# Mutating a minibinder against a TrmB domain protein

The target was the transcription regulator TrmB N-terminal domain-containing protein from Candidatus Diapherotrites.

Target sequence: MNSSTLSQKEQDIFALILESWPTSAVEIAEHFGEDLSSRESKKKASTKYSYYLQKLVEKHLLMSKRVGNALIVWPVRAEKLRTIHNILENEVQ

Starting binder sequence: SMTMDEKGMQMAEEMLAKSGLSKRKKAKVRRLVKKVLKILEDFSVKVALIVIGNFANRAIKKLQQ

Folding the sequences together gives this model.
Amino acid sequence: MNSSTLSQKEQDIFALILESWPTSAVEIAEHFGEDLSSRESKKKASTKYSYYLQKLVEKHLLMSKRVGNALIVWPVRAEKLRTIHNILENEVQ
Amino acid sequence: SMTMDEKGMQMAEEMLAKSGLSKRKKAKVRRLVKKVLKILEDFSVKVALIVIGNFANRAIKKLQQ
């Protein structure tokens, strides 16, 4: 499986992760404006976004690790992406 | 057929054309996009383009400030 079949939502989530990794489903859900006001709505949002994260892991775009009850994700080849982030922060002025 | 480098630069040029940035700032973004494309040479084209689009957008926003 390769990245040629990414939905727009998957692309939007991956782009957010490029800026915020390591991150989790709840944090991503918060960015996209999901209702997190109750335990029930937070659980629903977490389940929804965990599904997308698992799809991106299956497509080899993300690495993941379970830490307690949270699925924590970061991009495949994070070391190169950190270099790119450093260019953005240090050389764009 | 177009290479990753050509596709990445085309995407960046389209974004720069809409940015309102000066010629000097546009040249800076082009130079940095080329540097980033080199880092991404072993990535798939699709993933590299997502990364370039994200980088270019953020670089343009910083330079518009």

All structures and effects on binding described here were computed, not measured.

Round 1. L32M, in the binder's second helix, left predicted affinity about level with the starting design, which remained the parent (the best design so far). Leucine had rested against target Glu91 and Val92, while methionine reached Ile87 and Glu91, apparently an even trade of nonpolar contact.

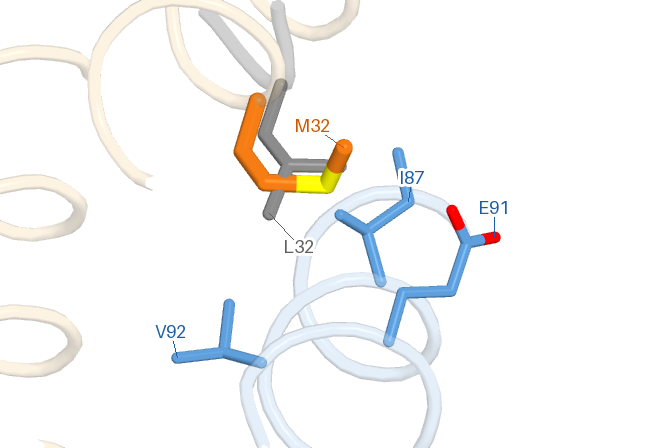
L32M, with the old side chain gray, the new one orange, and target Ile87, Glu91 and Val92 blue. These views use one predicted model apiece and draw its polar contacts as dashes; the description keeps to bonds found in a majority of the models.

Round 2. K62P, in the third helix, made little difference in silico and was not kept. Lysine had touched target Leu88 and Val92 and hydrogen-bonded to the Leu88 backbone. Proline only grazed Val92, suggesting that those interactions were dispensable.

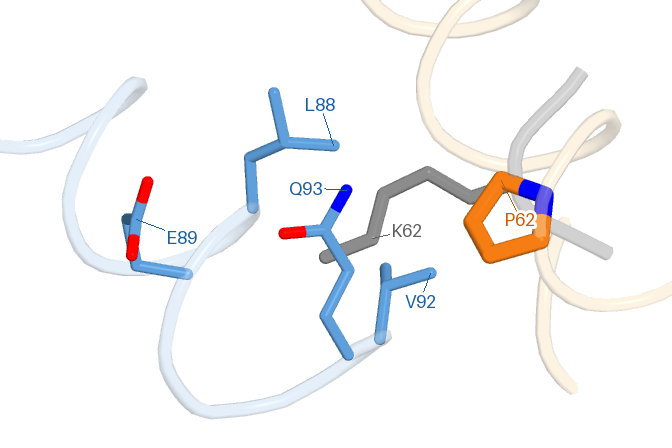
K62P beside target Leu88, Glu89, Val92 and Gln93.

Round 3. The calculation was indifferent to K62V, so the parent stood. Valine gave up target Leu88 and lay against Val92 and Gln93, while binder Lys28 gained a possibly compensating hydrogen bond to the Val92 backbone.

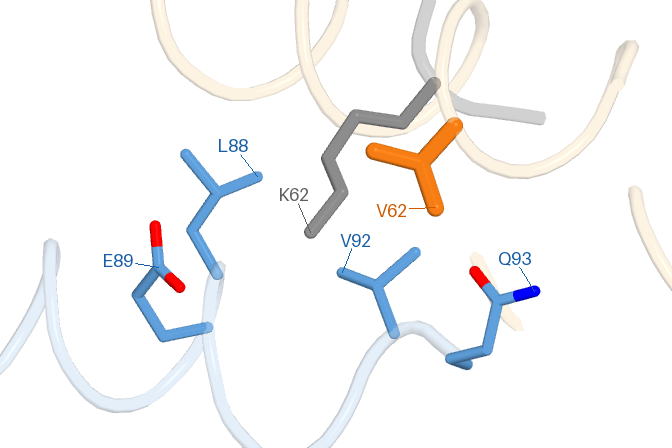
K62V beside target Leu88, Glu89, Val92 and Gln93.

Round 4. V51Y, in the third helix, was predicted to weaken binding and was dropped. Tyrosine retained valine's contacts with target Leu18 and Leu81 and added Phe14. The extra contact does not explain the decline, though the ring may have been too bulky.

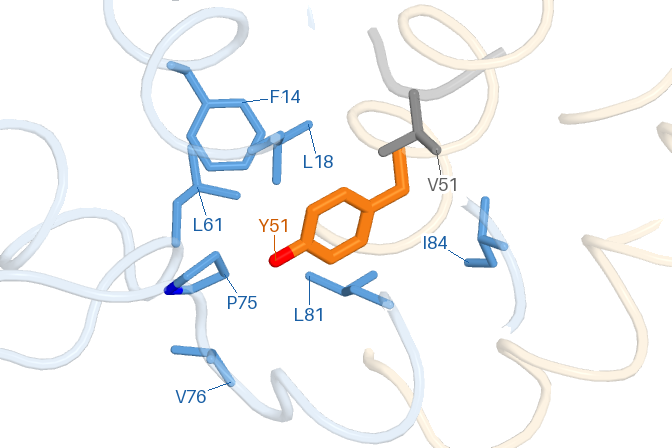
V51Y among target residues including Phe14, Leu18 and Leu81.

Round 5. F43E, in the loop between the second and third helices, underperformed in silico and was discarded. Phenylalanine had lain against target Arg77, Lys80 and Leu81. Glutamate formed salt bridges with Arg77 and Lys80 but left Leu81, and binder Asp42 lost its backbone hydrogen bond to Arg77. Charge pairing seemed a poor substitute for aromatic packing.

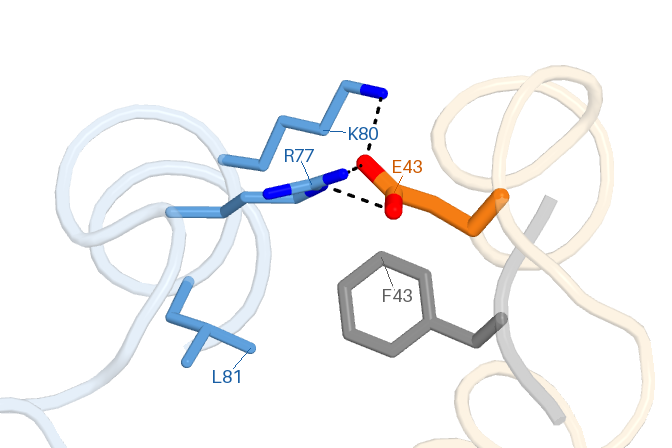
F43E with target Arg77, Lys80 and Leu81.

Round 6. A59Q, in the third helix, made the design far less likely to bind, by the model, and was rejected. Alanine had sat against target Val92. The mutant could not be placed reliably, perhaps because glutamine needed more room.

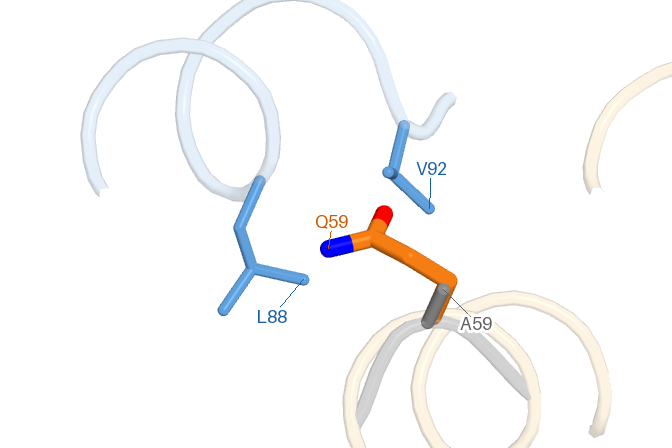
A59Q laid onto the parent's pose, near target Leu88 and Val92.

Round 7. A59R was strongly disfavored by the calculation, and alanine stayed. Again no dependable binding arrangement emerged. Since neutral and charged replacements fared alike, size beside target Val92 was the likelier problem.

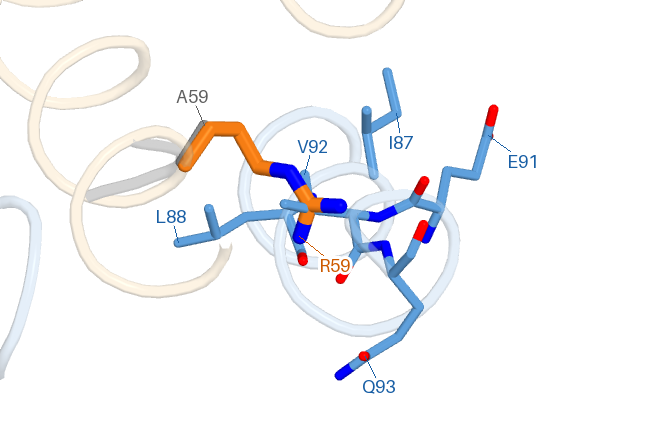
A59R laid onto the parent's pose, near target Leu88, Glu91 and Val92.

Round 8. With V51F, predicted affinity was lower, so valine remained. The ring kept target Leu81 but exchanged Leu18 for Phe14. This suggested that tyrosine's hydroxyl had not been the sole difficulty in round 4.

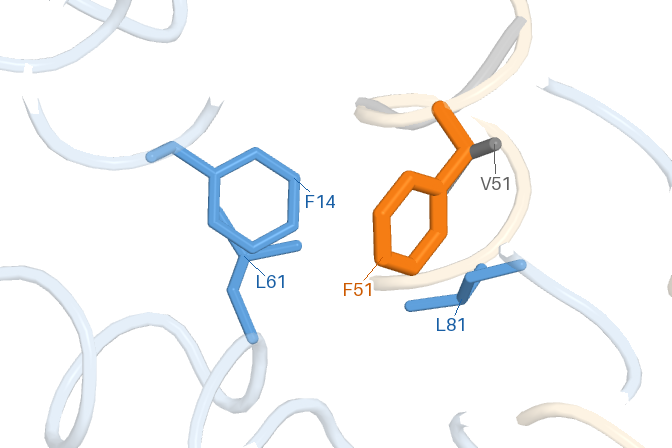
V51F with target Phe14, Leu61 and Leu81, the parent laid onto the new pose.

Round 9. V51Q underperformed in silico and was set aside. Glutamine kept target Leu81 but lost Leu18, the binder shifted, and its Asp42 lost both salt bridge and hydrogen bond to target Arg77. Together, the substitutions at position 51 pointed to a need for something both compact and nonpolar.

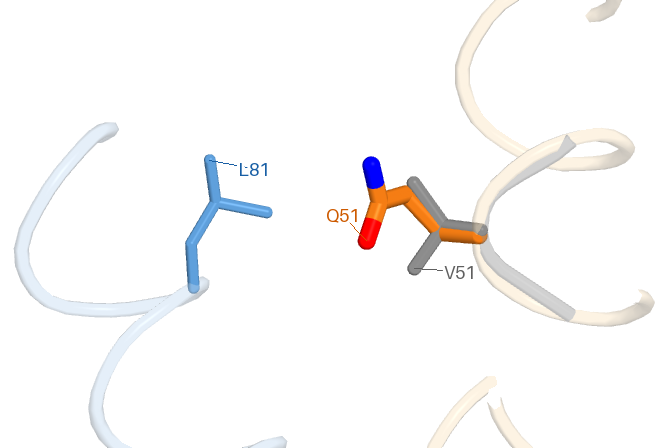
V51Q with target Leu81, the parent laid onto the new pose.

Round 10. K46E, early in the third helix, was predicted to strengthen binding and gave a new parent. Lysine had made no lasting contact, whereas glutamate met target Thr5 and Leu6 and hydrogen-bonded to the Leu6 backbone. A carboxylate can accept a bond from a backbone amide, as lysine's amine cannot, which plausibly secured this N-terminal loop.

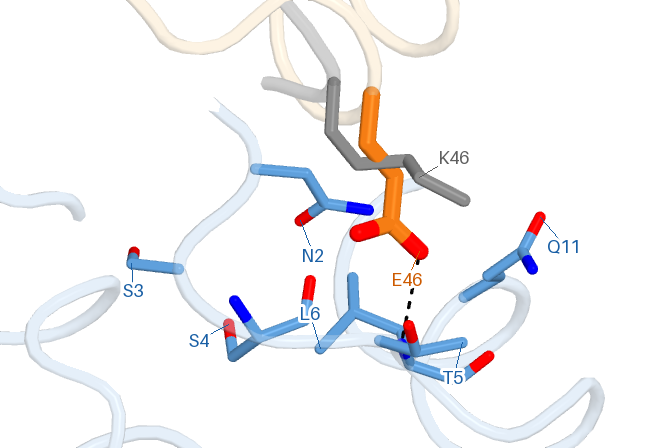
K46E near target residues including Ser4, Thr5 and Leu6.

Round 11. R58Q, in the third helix, was disfavored by the calculation and not adopted. Arginine had touched target Glu19 and Leu88, and glutamine kept only Leu88. Binder Glu46 also lost its hold on target Thr5 and Leu6, which new contacts from binder Val47 and Ile50 apparently did not offset.

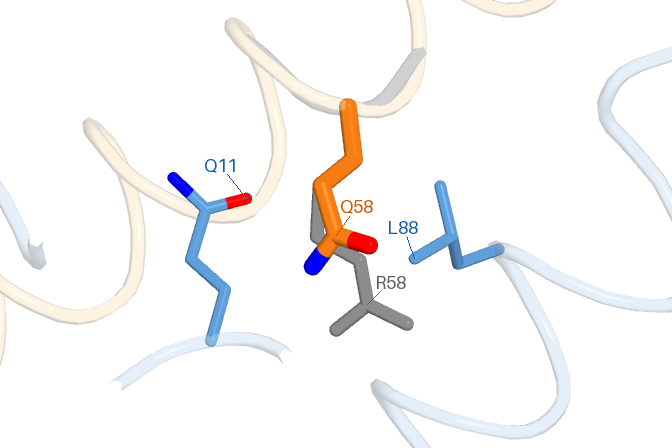
R58Q with target Gln11 and Leu88, the parent laid onto the new pose.

Round 12. L63Q, near the end of the third helix, scarcely changed predicted affinity and was not retained. Glutamine preserved leucine's contact with target Val92 and hydrogen-bonded to its backbone, as did binder Lys28. Binder Lys62 lost its bonds to the target backbone, perhaps cancelling the gain.

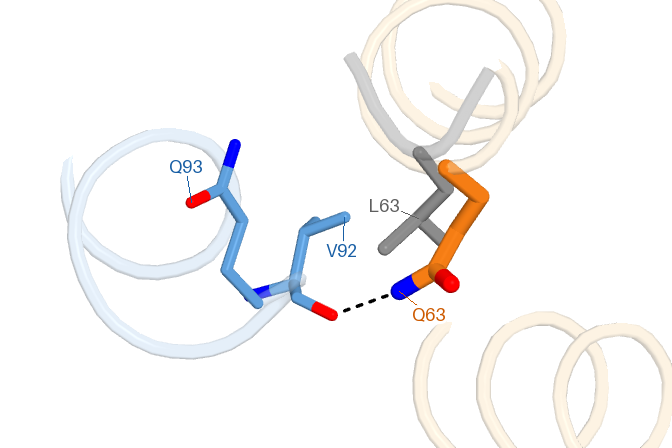
L63Q beside target Val92 and Gln93.

Round 13. Q10K, in the first helix, performed like the parent in silico and was left out. Neither side chain engaged the target consistently.

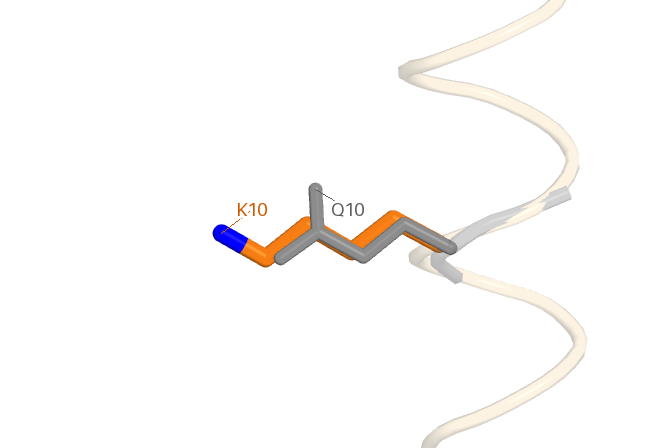
Q10K, with no target residue close enough to draw.

Round 14. N54V, in the third helix, outperformed the parent in silico and was carried forward. Asparagine had touched target Leu18 and Glu19, hydrogen-bonding to the latter. Valine gave up that bond but kept both neighbors and added Ala15, so a nonpolar side chain probably suited this patch better. Contacts also changed elsewhere, with binder Phe55 trading target Ile87 for His85.

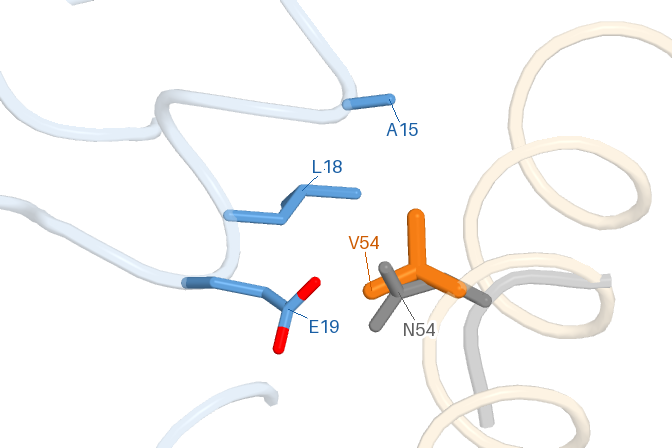
N54V with target Ala15, Leu18 and Glu19.

Round 15. V47I, in the third helix, was about neutral in the model, leaving the parent in place. Isoleucine met target Phe14 and Leu61 just as valine had, and its extra carbon found no new partner.

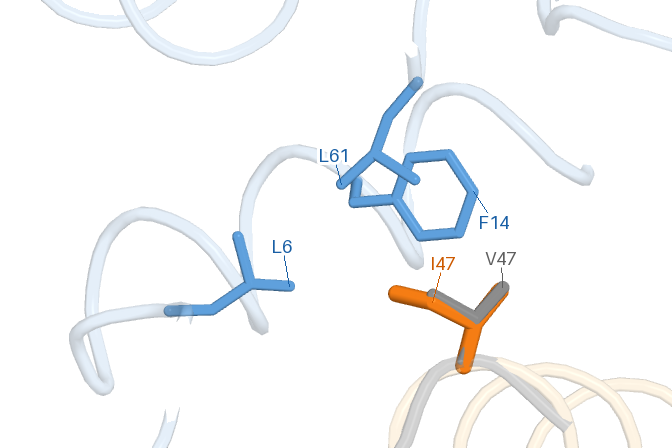
V47I with target Leu6, Phe14 and Leu61.

Round 16. M9I, in the first helix, had no clear effect on predicted binding and was passed over. Neither methionine nor isoleucine made sustained contact with the target.

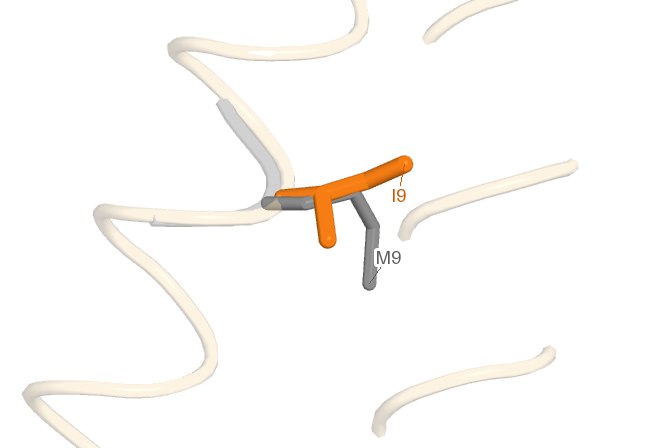
M9I, with no target residue within drawing range.

Round 17. R58Q, now on the parent carrying Val54, was favored by the calculation and kept. Arginine had hydrogen-bonded to target His85 and touched Leu88, and glutamine retained only Leu88. However, binder Phe55 regained target Ile87, binder Lys62 bonded to the Leu88 backbone, and binder Glu46 held on. Only N54V distinguished this design from that of round 11, so the effect of glutamine appeared to depend on the residue one helical turn away.

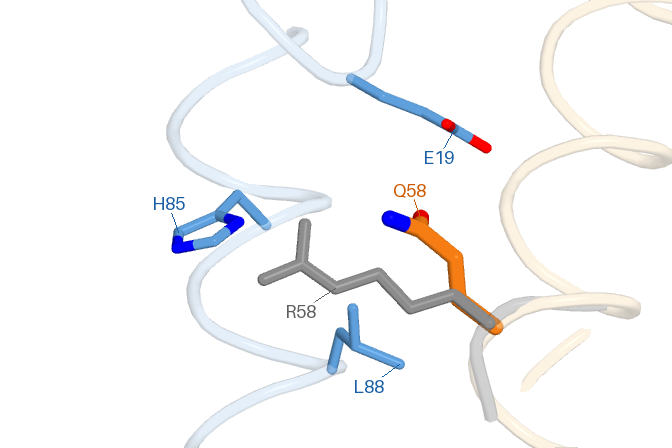
R58Q with target Glu19, His85 and Leu88.

Round 18. After I39L, in the second helix, predicted affinity was much the same, and isoleucine stayed. Leucine lost target Ile84 but still touched Lys80 and gained a backbone hydrogen bond to it, seemingly a balanced exchange.

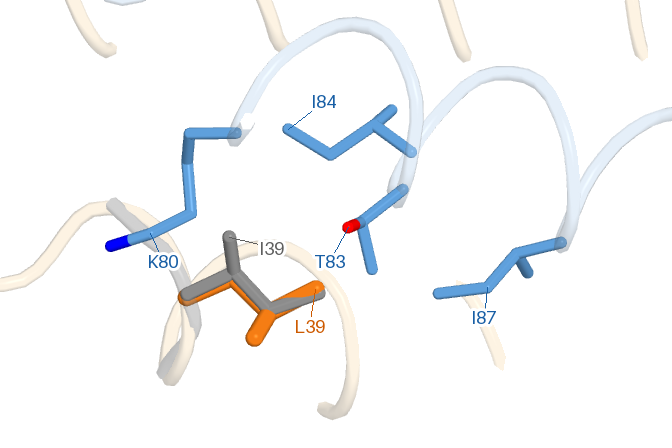
I39L with target Lys80, Thr83, Ile84 and Ile87.

Round 19. Q58L was predicted to weaken binding greatly and was rejected. Leucine touched target Leu88 as glutamine had, but the binder moved and its Glu46 let go of target Thr5 and Leu6. That loss, also seen in round 11, may have contributed, though the local contacts do not explain the movement.

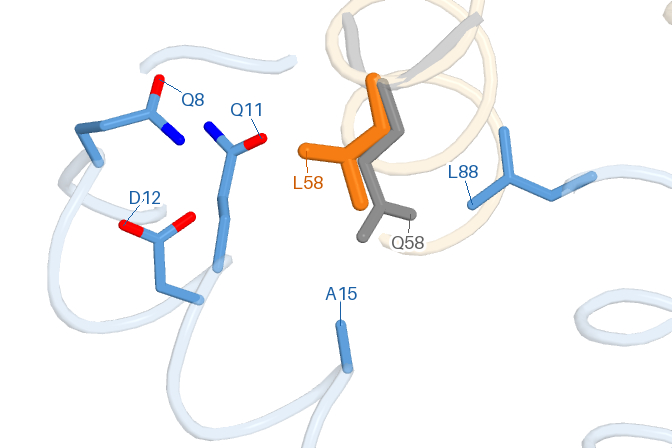
Q58L with target Gln11, Ala15 and Leu88, the parent laid onto the new pose.

The best design came from round 17 and combined K46E, N54V and R58Q. Its predicted affinity was far higher than that of the starting design, and its interface was modelled with confidence.

Final binder sequence: SMTMDEKGMQMAEEMLAKSGLSKRKKAKVRRLVKKVLKILEDFSVEVALIVIGVFANQAIKKLQQ

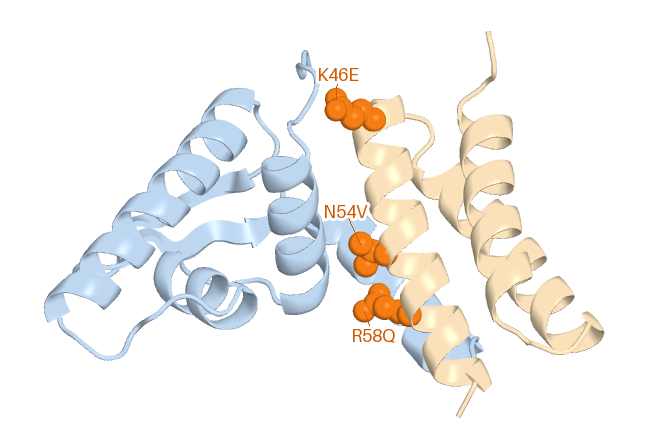
The final complex, with the target pale blue, the binder pale orange, and the side chains from K46E, N54V and R58Q as orange spheres.

The predictions favored a largely nonpolar binding face on the second and third helices. Binder Val47, Ile50, Val51 and Val54 covered the patch around target Phe14, Ala15 and Leu18, while binder Leu32, Val36, Ile39, Leu40 and Phe55 covered target Ile84, Ile87 and Leu88. Polar contacts completed the interface: binder Glu46 bonded to the backbone of target Leu6, binder Asp42 paired with target Arg77 and Lys80, and binder Lys35 with target Glu91.

On the binder, the calculation preferred glutamate at 46, compact nonpolar valines at 51 and 54, phenylalanine at 43 and a small alanine at 59. It preferred glutamine at 58 only once Val54 was present. It disfavored long side chains at 59, aromatic rings or glutamine at 51, glutamate at 43 and leucine at 58, while the mutations tried at 9, 10, 32, 39, 47, 62 and 63 made little predicted difference.